The target is a Ricin B lectin domain-containing protein from Suillus, possibly one domain of a longer chain; domains of this family are best known for binding sugars. The binder is an 87-residue helical miniprotein.

Target sequence: MRTGTYKLANVARPGQYVSLVDGNIVGHSEEPGIMIEWFAMFHEGELATFQAVSNGEILEEYIYFDSKTQSLTCSKNPWLFWISESPRSPKFFSIDIECTDLTWTLTSWDENSPIEAQSNIGSTQQLWMFERNDLMNNSI

Starting design: MKTVKEGVEYLKENSDKYTVGEIGSLLITFIMLAPEDQEEFFKKLFRHYKNLLKAYREVKKEKGFVSPEKQRELLMKALDKAEKELN

A model of the two together, with the target as the first chain:
């Protein structure tokens, strides 16, 4: 997968995206003023960092995994997540905390539901679609 | 931190302070701080880090967990290999 800006849609609820709201990593629908774009930088094809994007500007805000609380947080420090293709579809990916059994999990369908690191059970709540946002694309 | 070799030395001396995942965060920070002429060495470091993660996953799959002693063994093996490749 290529470095670039993405929206990360949940497979169980495709209208819910990974979002940064009031400093929290949550699921949220696409609405004006809601941050759902992430600059994903890939290393060795399967390792990625995620930086928040606001109005086309890449911010110094990363999705981070706090090992002490085992929670997804926002930080100035990056975290390298492992991106795994699901056996269910080449379009579905888990975003794993390496050296654990934990993976990004959408916890409910409500707006601002926490995205948590939970044991990977193969649930569609733990699968994501990477929707590329090509800022240089003038067609649509 | 001035060189990738210095970064590897730091990690070997301080690996007990970090999880393997936190080491990934440090590698990104090292790239941000390092001189431009170190880029090829960082590619090698990321390859060794990826191989470490694969080794960790295989042990976890087989045993259900990875003991702290095994995690450190795998990490030190990866750092030693990286150090040899940088020389």
């Amino acid at each position: 997968m290529r470095t670039g800006t993405y929206k990360l849609a949940n497979v169980a609820r495709p209208g819910q995206y990974v979002s940064l709201v009031d400093g929290n990593i949550v699921g949220h629908s696409e609405e004006p003023g809601i941050m759902i774009e992430w600059f994903a930088m890939f290393h060795e094809g399967e390792l990625a960092t995620f930086q928040a994007v606001s109005n086309g500007e890449i911010l110094e805000e990363y999705i981070y995994f706090d090992s002490k609380t085992q929670s997804l947080t926002c930080s100035k420090n990056p975290w390298l997540f492992w991106i795994s293709e699901s056996p269910r579809s080449p379009k579905f990916f888990s975003i794993d905390i390496e050296c654990t059994d934990l993976t990004w999990t959408l916890t409910s369908w409500d707006e601002n539901s926490p995205i948590e690191a939970q044991s990977n059970i193969g649930s569609t709540q733990q699968l994501w679609m990477f929707e590329r946002n090509d800022l240089m694309n003038n067609s649509i | 931190m001035k060189t990738v070799k210095e970064g590897v030395e730091y990690l070997k001396e301080n690996s007990d302070k970090y999880t393997v995942g936190e080491i990934g965060s440090l590698l990104i920070t090292f790239i941000m701080l390092a001189p431009e002429d170190q880029e090829e060495f960082f590619k090698k470091l990321f390859r060794h880090y990826k191989n470490l993660l694969k080794a960790y996953r295989e042990v976890k799959k087989e045993k259900g967990f990875v003991s702290p002693e095994k995690q450190r063994e795998l990490l030190m093996k990866a750092l030693d290999k990286a150090e040899k490749e940088l020389n």

In its modelled pose, the starting design lays helices 2 and 3 against the target. From helix 2, Val20 rests on target Cys99, Glu22 hydrogen-bonds to Ser67 and covers Trp79, Ser25 hydrogen-bonds to the backbone of Pro78, and Ile28 sits among His43, Thr49, Pro78 and Leu80. From helix 3, Phe46 and Tyr49 reach Leu80, while Lys50, Leu53, Lys54 and Arg57 gather around Trp82. Further along, Tyr56 meets Cys99 and Lys60 lies against Asp101. All structures, gains, losses and ties described here are computed estimates, not measurements, and whether any of these designs really binds is unknown. Each step is compared with the working design, which at first is the starting design.

The first step places aspartate in place of Glu22, proline in place of Tyr49 and proline in place of Arg57. Glu22 bonds to target Ser67 and covers Trp79; Tyr49 touches Leu47 and Leu80 and hydrogen-bonds to Glu98; Arg57 lies on Trp82. The variant is far inferior by the score, and the working design stays as it is. The model no longer places the binder reliably on the target. A likely reason is that proline disrupts helices, and two of these mutations put it into helix 3.

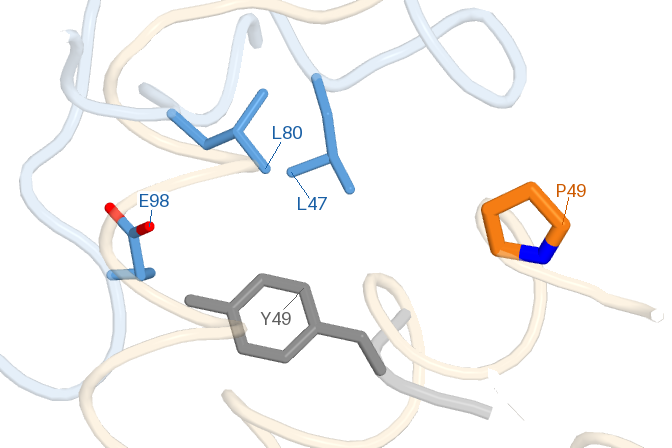
Proline in place of Tyr49, laid onto the earlier design's pose, near target Leu47, Leu80 and Glu98, with the old side chain gray, the new one orange and the target residues blue. Here and below, any dashes link polar atoms that lie close in one sampled model; the description keeps to bonds found in a majority of the models.

The next step combines leucine in place of Ile28, isoleucine in place of Lys50 and tyrosine in place of Phe65. Ile28 touches target His43, Thr49, Pro78 and Leu80. Lys50 hydrogen-bonds to the backbone of Glu44, pairs with Glu46 and lies on Trp82; Phe65, in a loop, has no steady contact. This variant is predicted to bind far more tightly and becomes the working design. Leu28 keeps Pro78 and Leu80, Ile50 rests on Glu44 and Leu47, and binder Lys54 gains a salt bridge with Glu44 while leaving Trp82. The nonpolar Ile50 probably suits Leu47, though the three mutations are not separated.

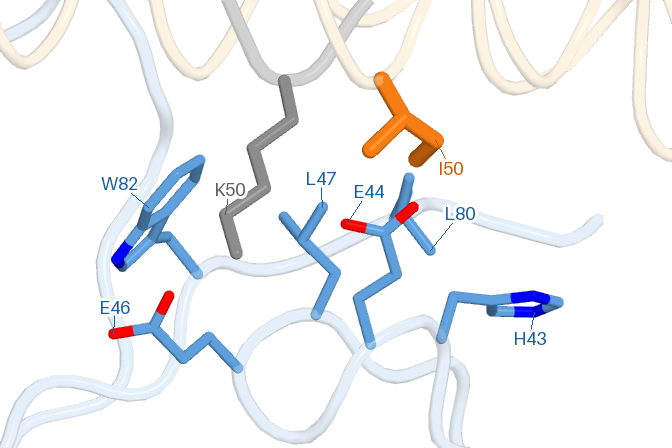
Isoleucine in place of Lys50, near target His43, Glu44, Glu46, Leu47, Leu80 and Trp82.

Now lysine goes in place of Gly21, arginine in place of Leu53 and leucine in place of Lys60. Gly21 only grazes target Trp79, Leu53 sits against Leu47, Trp82 and Glu98, and Lys60 hydrogen-bonds to the backbone of Thr100. By the score the result is far inferior, so the mutations are dropped. No dependable placement on the target survives. Arginine's charge may fit poorly where Leu53 meets Leu47 and Trp82, but the blame cannot be assigned to one mutation.

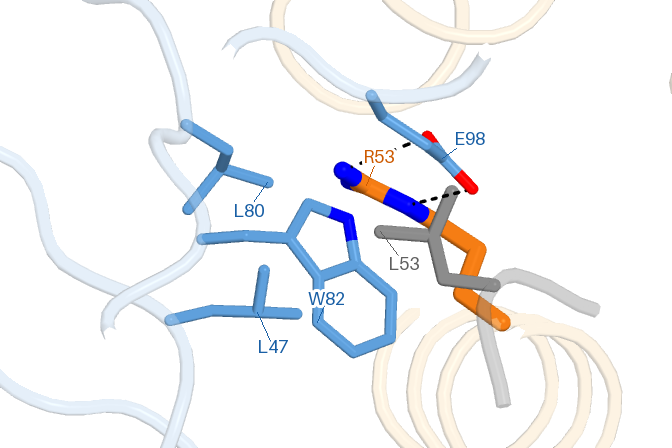
Arginine in place of Leu53, near target Leu47, Leu80, Trp82 and Glu98.

Another step introduces glutamate in place of Val20, proline in place of Glu22 and lysine in place of Arg57. Val20 covers target Cys99, Glu22 holds Ser67 and Trp79, and Arg57 lies on Trp82 with salt bridges to Asp96 and Glu98. The variant is predicted to bind far more weakly, and the working design is kept. The pose shifts: Glu20 makes only slight contact with Ser67 and Lys68, Pro22 touches Trp79 and Glu98, and Lys57 merely brushes Trp82. Proline's side chain cannot replace glutamate's hydrogen bond to Ser67, which may contribute to the loss.

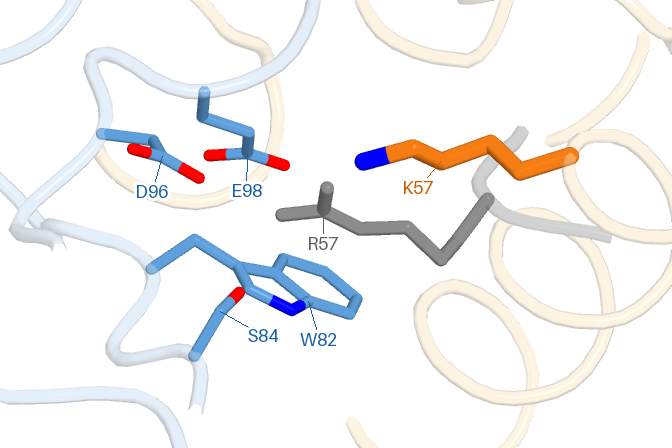
Lysine in place of Arg57, near target Trp82, Ser84, Asp96 and Glu98.

The following step pairs lysine in place of Glu39, which has no steady contact, with leucine in place of Phe46, which rests on target His43 and Leu80. The score is essentially unchanged, and neither mutation is carried forward. Lys39 remains free of the target, and Leu46 touches His43 and Leu80 only lightly. The smaller side chain plausibly explains the thinner contact, which carries no clear predicted cost here.

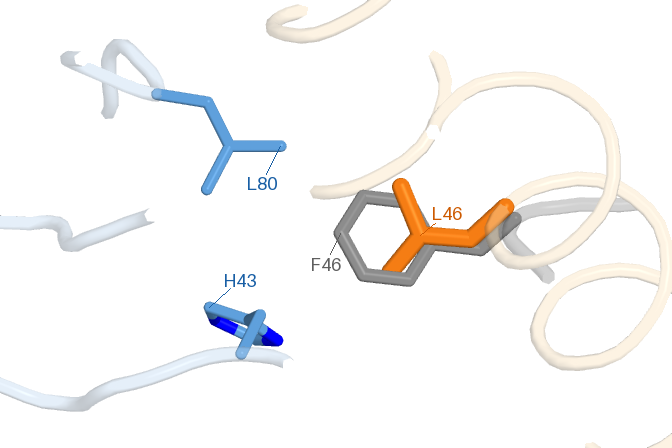
Leucine in place of Phe46, near target His43 and Leu80.

Histidine in place of Thr19 is then joined by isoleucine in place of Arg57. Thr19 hydrogen-bonds to target Ser67; Arg57 covers Trp82 and pairs with Asp96 and Glu98. The pair is far inferior by the score and is not kept. His19 gains contacts with Ser67, Trp79 and Thr100 and a hydrogen bond to the backbone of Glu98, yet Ile57 retains only Trp82. Losing arginine's charge beside two acidic residues is a likely part of the problem.

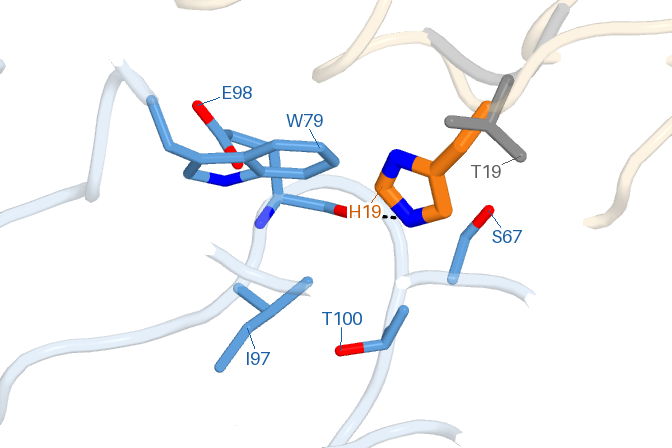
Histidine in place of Thr19, near target Ser67, Trp79, Ile97, Glu98 and Thr100.

Three mutations come next: valine in place of Thr29, leucine in place of Phe46 and asparagine in place of Lys63. Thr29 grazes target Asn77 and Pro78, Phe46 rests on His43 and Leu80, and Lys63 has no steady contact. Together they are predicted to bind far more tightly, and all three enter the working design. Val29 still only grazes its neighbors, Leu46 touches lightly, and binder Leu53 loses Leu47. The contacts do not explain the gain, nor do they show which mutation matters.

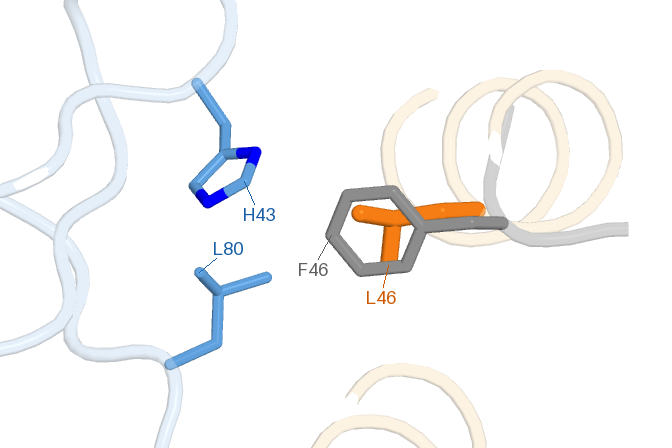
Leucine in place of Phe46, here alongside the mutations at positions 29 and 63, near target His43 and Leu80.

Alanine in place of Glu69 and glutamine in place of Asn87 both fall at positions without steady target contact. The score barely moves, and the working design remains unchanged. Neither new side chain reaches the target, although binder Thr19 loses its hydrogen bond to Ser67. Distance from the interface probably accounts for the small effect.

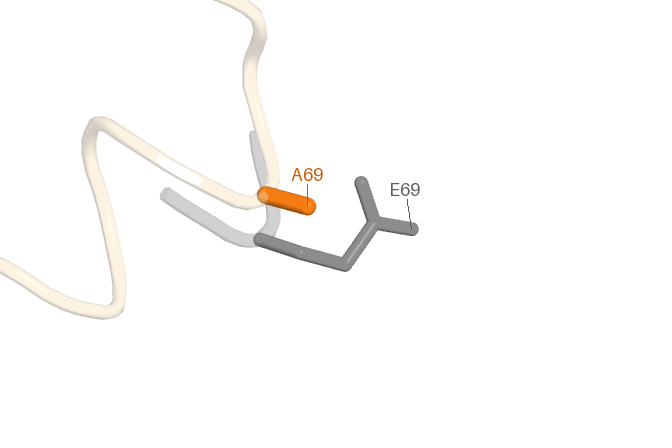
Alanine in place of Glu69, with no target residue close enough to be drawn.

Isoleucine in place of Leu26 and isoleucine in place of Leu27 alter helix 2 at two positions that make no steady contact with the target. The variant is superior by the score, a plain gain, and becomes the working design. Both residues still stand clear of the target, and Thr19 again loses its hydrogen bond to Ser67. The contacts offer no explanation for the improvement.

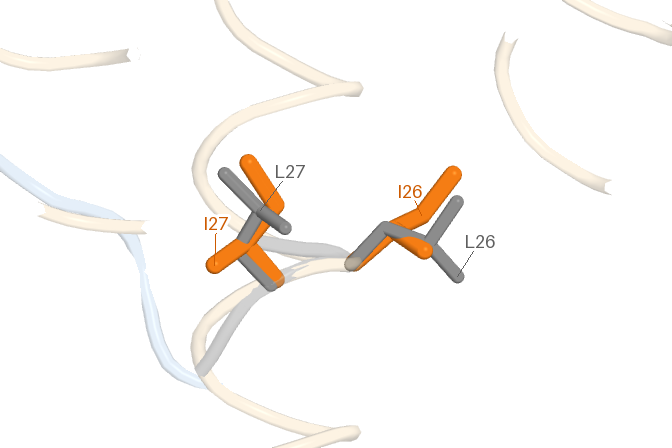
Isoleucine in place of Leu26 and of Leu27, with no target residue close enough to be drawn.

With arginine in place of Glu9 and alanine in place of Glu69, the mutations again involve residues that have no steady target contact. Predicted binding is about level with the working design, which is retained. Arg9 and Ala69 make no steady contact either, so even a reversal of charge at position 9 appears to matter little.

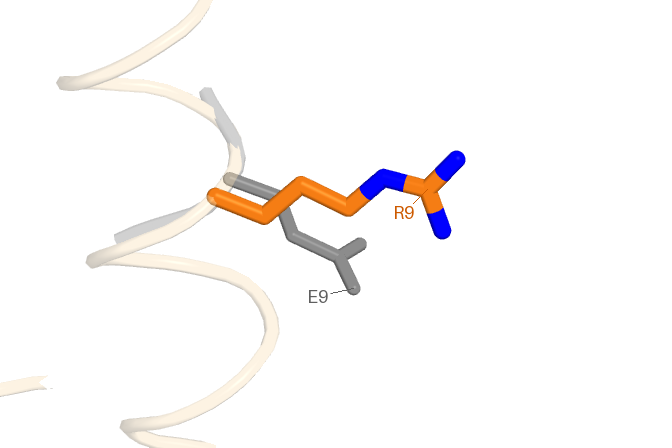
Arginine in place of Glu9, with no target residue close enough to be drawn.

Helix 3 then takes phenylalanine in place of Leu53, leucine in place of Lys54 and phenylalanine in place of Tyr56. Leu53 touches target Trp82 and Glu98, Lys54 pairs with Glu44 and covers Trp82, and Tyr56 meets Glu98 and Cys99. The trio is predicted to bind more weakly and is set aside. Phe53 adds Leu47, but Leu54 loses all steady contact and Phe56 keeps only Cys99. Arg57 and Lys60 also lose their salt bridges to Asp96 and Asp101. Uncharged Leu54 cannot pair with Glu44, a probable contributor.

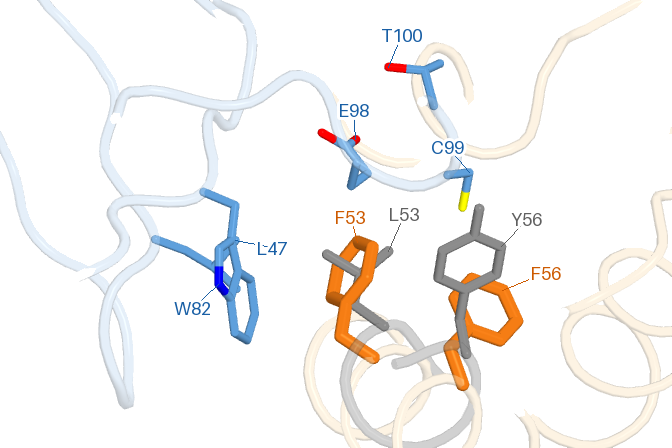
Phenylalanine in place of Leu53 and of Tyr56, near target Leu47, Trp82, Glu98, Cys99 and Thr100.

The same helix next receives alanine in place of Leu46, threonine in place of Ile50 and histidine in place of Tyr56. Leu46 rests on target His43, Ile50 on Glu44 and Leu47, and Tyr56 on Glu98 and Cys99. The result is inferior by the score, and the working design holds. Ala46 loses steady contact, Thr50 keeps both neighbors, and His56 keeps only Cys99; Lys60 also loses Asp101. Alanine is probably too small to maintain the contact with His43.

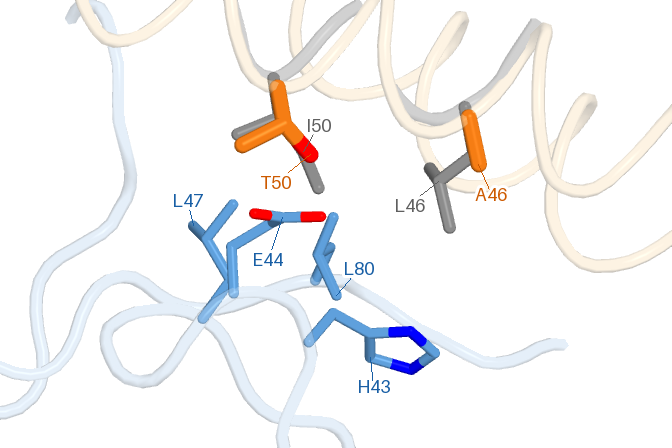
Threonine in place of Ile50 and alanine in place of Leu46, near target His43, Glu44, Leu47 and Leu80.

A further step brings phenylalanine in place of Ser25, valine in place of Leu28 and arginine in place of Lys60. Ser25 hydrogen-bonds to the backbone of target Pro78, Leu28 sits on Pro78 and Leu80, and Lys60 pairs with Asp101. Predicted binding is far weaker, and none of the three is retained. Phe25 contacts Tyr64, Asn77 and Trp79, Val28 keeps both neighbors, and Arg60 hydrogen-bonds to the backbone of Thr100 instead of pairing with Asp101. Phenylalanine cannot supply serine's side-chain hydrogen bond, which may be costly.

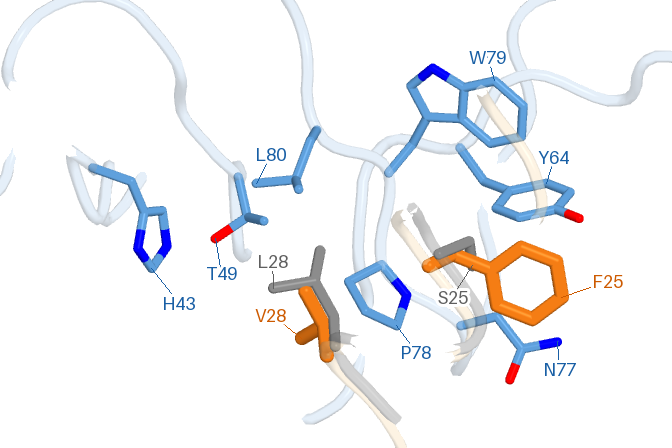
Phenylalanine in place of Ser25 and valine in place of Leu28, near target His43, Thr49, Tyr64, Asn77, Pro78, Trp79 and Leu80.

Two larger aromatic residues follow: tyrosine in place of Thr19, which lightly touches target Ser67 and Trp79, and phenylalanine in place of Val29, which grazes Asn77 and Pro78. This pair is inferior by the score and goes no further. Tyr19 settles on Ser67, Trp79 and Cys99, while Phe29 only grazes Asn77. The added contact at position 19 does not explain the weaker prediction.

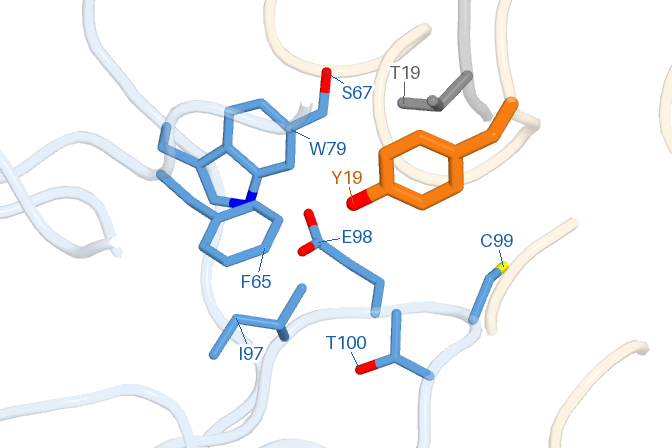
Tyrosine in place of Thr19, near target Phe65, Ser67, Trp79, Ile97, Glu98, Cys99 and Thr100.

Asparagine in place of Thr19, leucine in place of Glu22 and tyrosine in place of Leu53 are tried together. Thr19 lightly touches target Ser67 and Trp79, Glu22 bonds to Ser67 and covers Trp79, and Leu53 rests on Trp82 and Glu98. The variant is predicted to bind far more weakly, leaving the working design in place. The binder's placement becomes unreliable. Leucine cannot form glutamate's hydrogen bond to Ser67, a plausible factor among three inseparable changes.

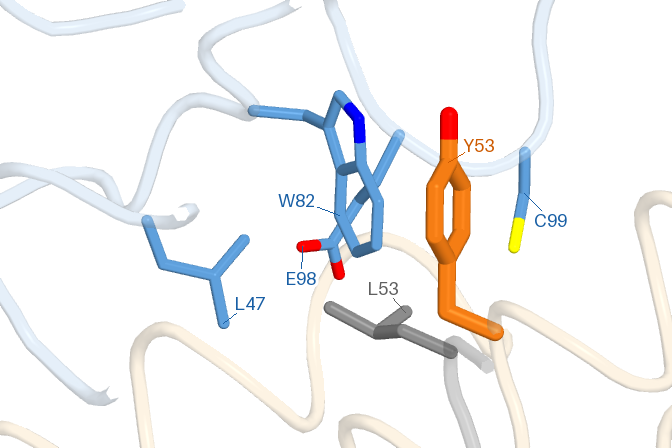
Tyrosine in place of Leu53, near target Leu47, Trp82, Glu98 and Cys99.

Isoleucine in place of Leu28, threonine in place of Val29 and arginine in place of Lys60 make up another step. Leu28 sits on target Pro78 and Leu80, Val29 grazes Asn77 and Pro78, and Lys60 pairs with Asp101. By the score this is far inferior, and the mutations are discarded. Ile28 and Thr29 keep the same neighbors; Arg60 touches Asp101 and hydrogen-bonds to the backbone of Thr100, but the salt bridge is gone. These modest changes do not fully explain so large a loss.

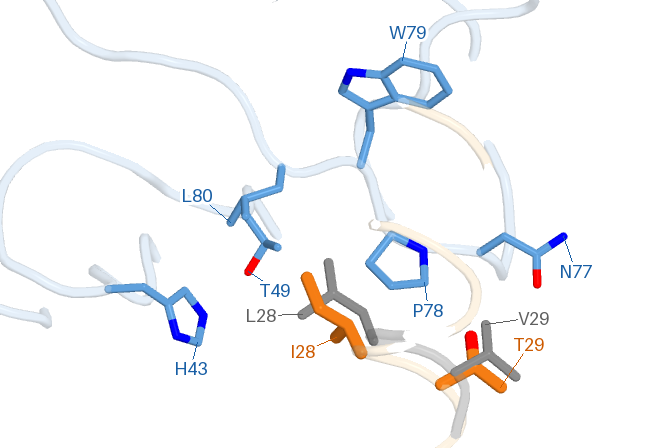
Isoleucine in place of Leu28 and threonine in place of Val29, near target His43, Thr49, Asn77, Pro78, Trp79 and Leu80.

Leucine in place of Lys5 and alanine in place of Glu69 affect two more residues without steady target contact. The outcome is neutral, and the working design is unchanged. Neither replacement reaches the target, which fits the small predicted effect.

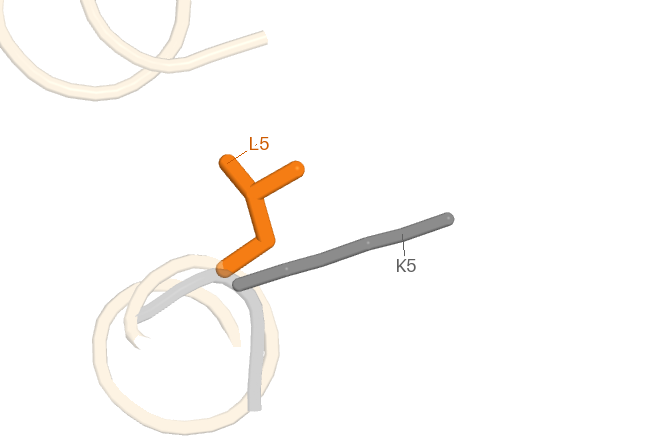
Leucine in place of Lys5, with no target residue close enough to be drawn.

The best design overall is therefore the one established by isoleucine at positions 26 and 27, together with the mutations accepted before it. It is far superior to the starting design by the score, and its interface is modelled with confidence.

Best design: MKTVKEGVEYLKENSDKYTVGEIGSIILVFIMLAPEDQEEFFKKLLRHYINLLKAYREVKKENGYVSPEKQRELLMKALDKAEKELN

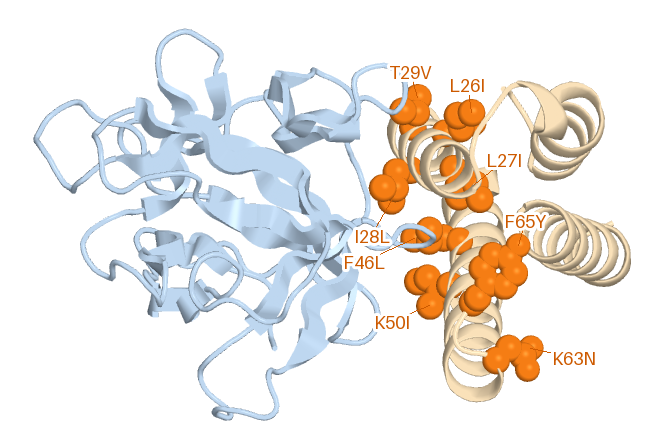
The whole complex, with the target pale blue, the binder pale orange and the side chains that differ from the starting design shown as orange spheres.

The predictions favor a binder that matches three kinds of surface on this target. Around Trp79, Pro78 and Leu80, helix 2 does best with Glu22 bonding to Ser67, a small polar Ser25 reaching the backbone of Pro78, and Leu28 supplying nonpolar contact. Near His43 and Leu47, moderate nonpolar side chains at positions 46 and 50 are favored. Around Trp82 and the acidic residues, Leu53 fits alongside positively charged Lys54, Arg57 and Lys60, which can pair with Glu44, with Asp96 and Glu98, and with Asp101. Val20 and Tyr56 complete the contact with Cys99.

The predictions advise against proline within the binding helices, loss of positive charge at position 54 or 57, and bulk at position 25. Even lysine for Arg57 or arginine for Lys60 appears only in weaker combinations, so similar charge alone may not suffice. Every replacement tried at positions 19, 22 and 53 also falls in a losing combination, but none is tested alone. Positions 5, 9 and 69 look tolerant, whereas the gain accompanying isoleucine at 26 and 27 shows that residues away from the target can still matter.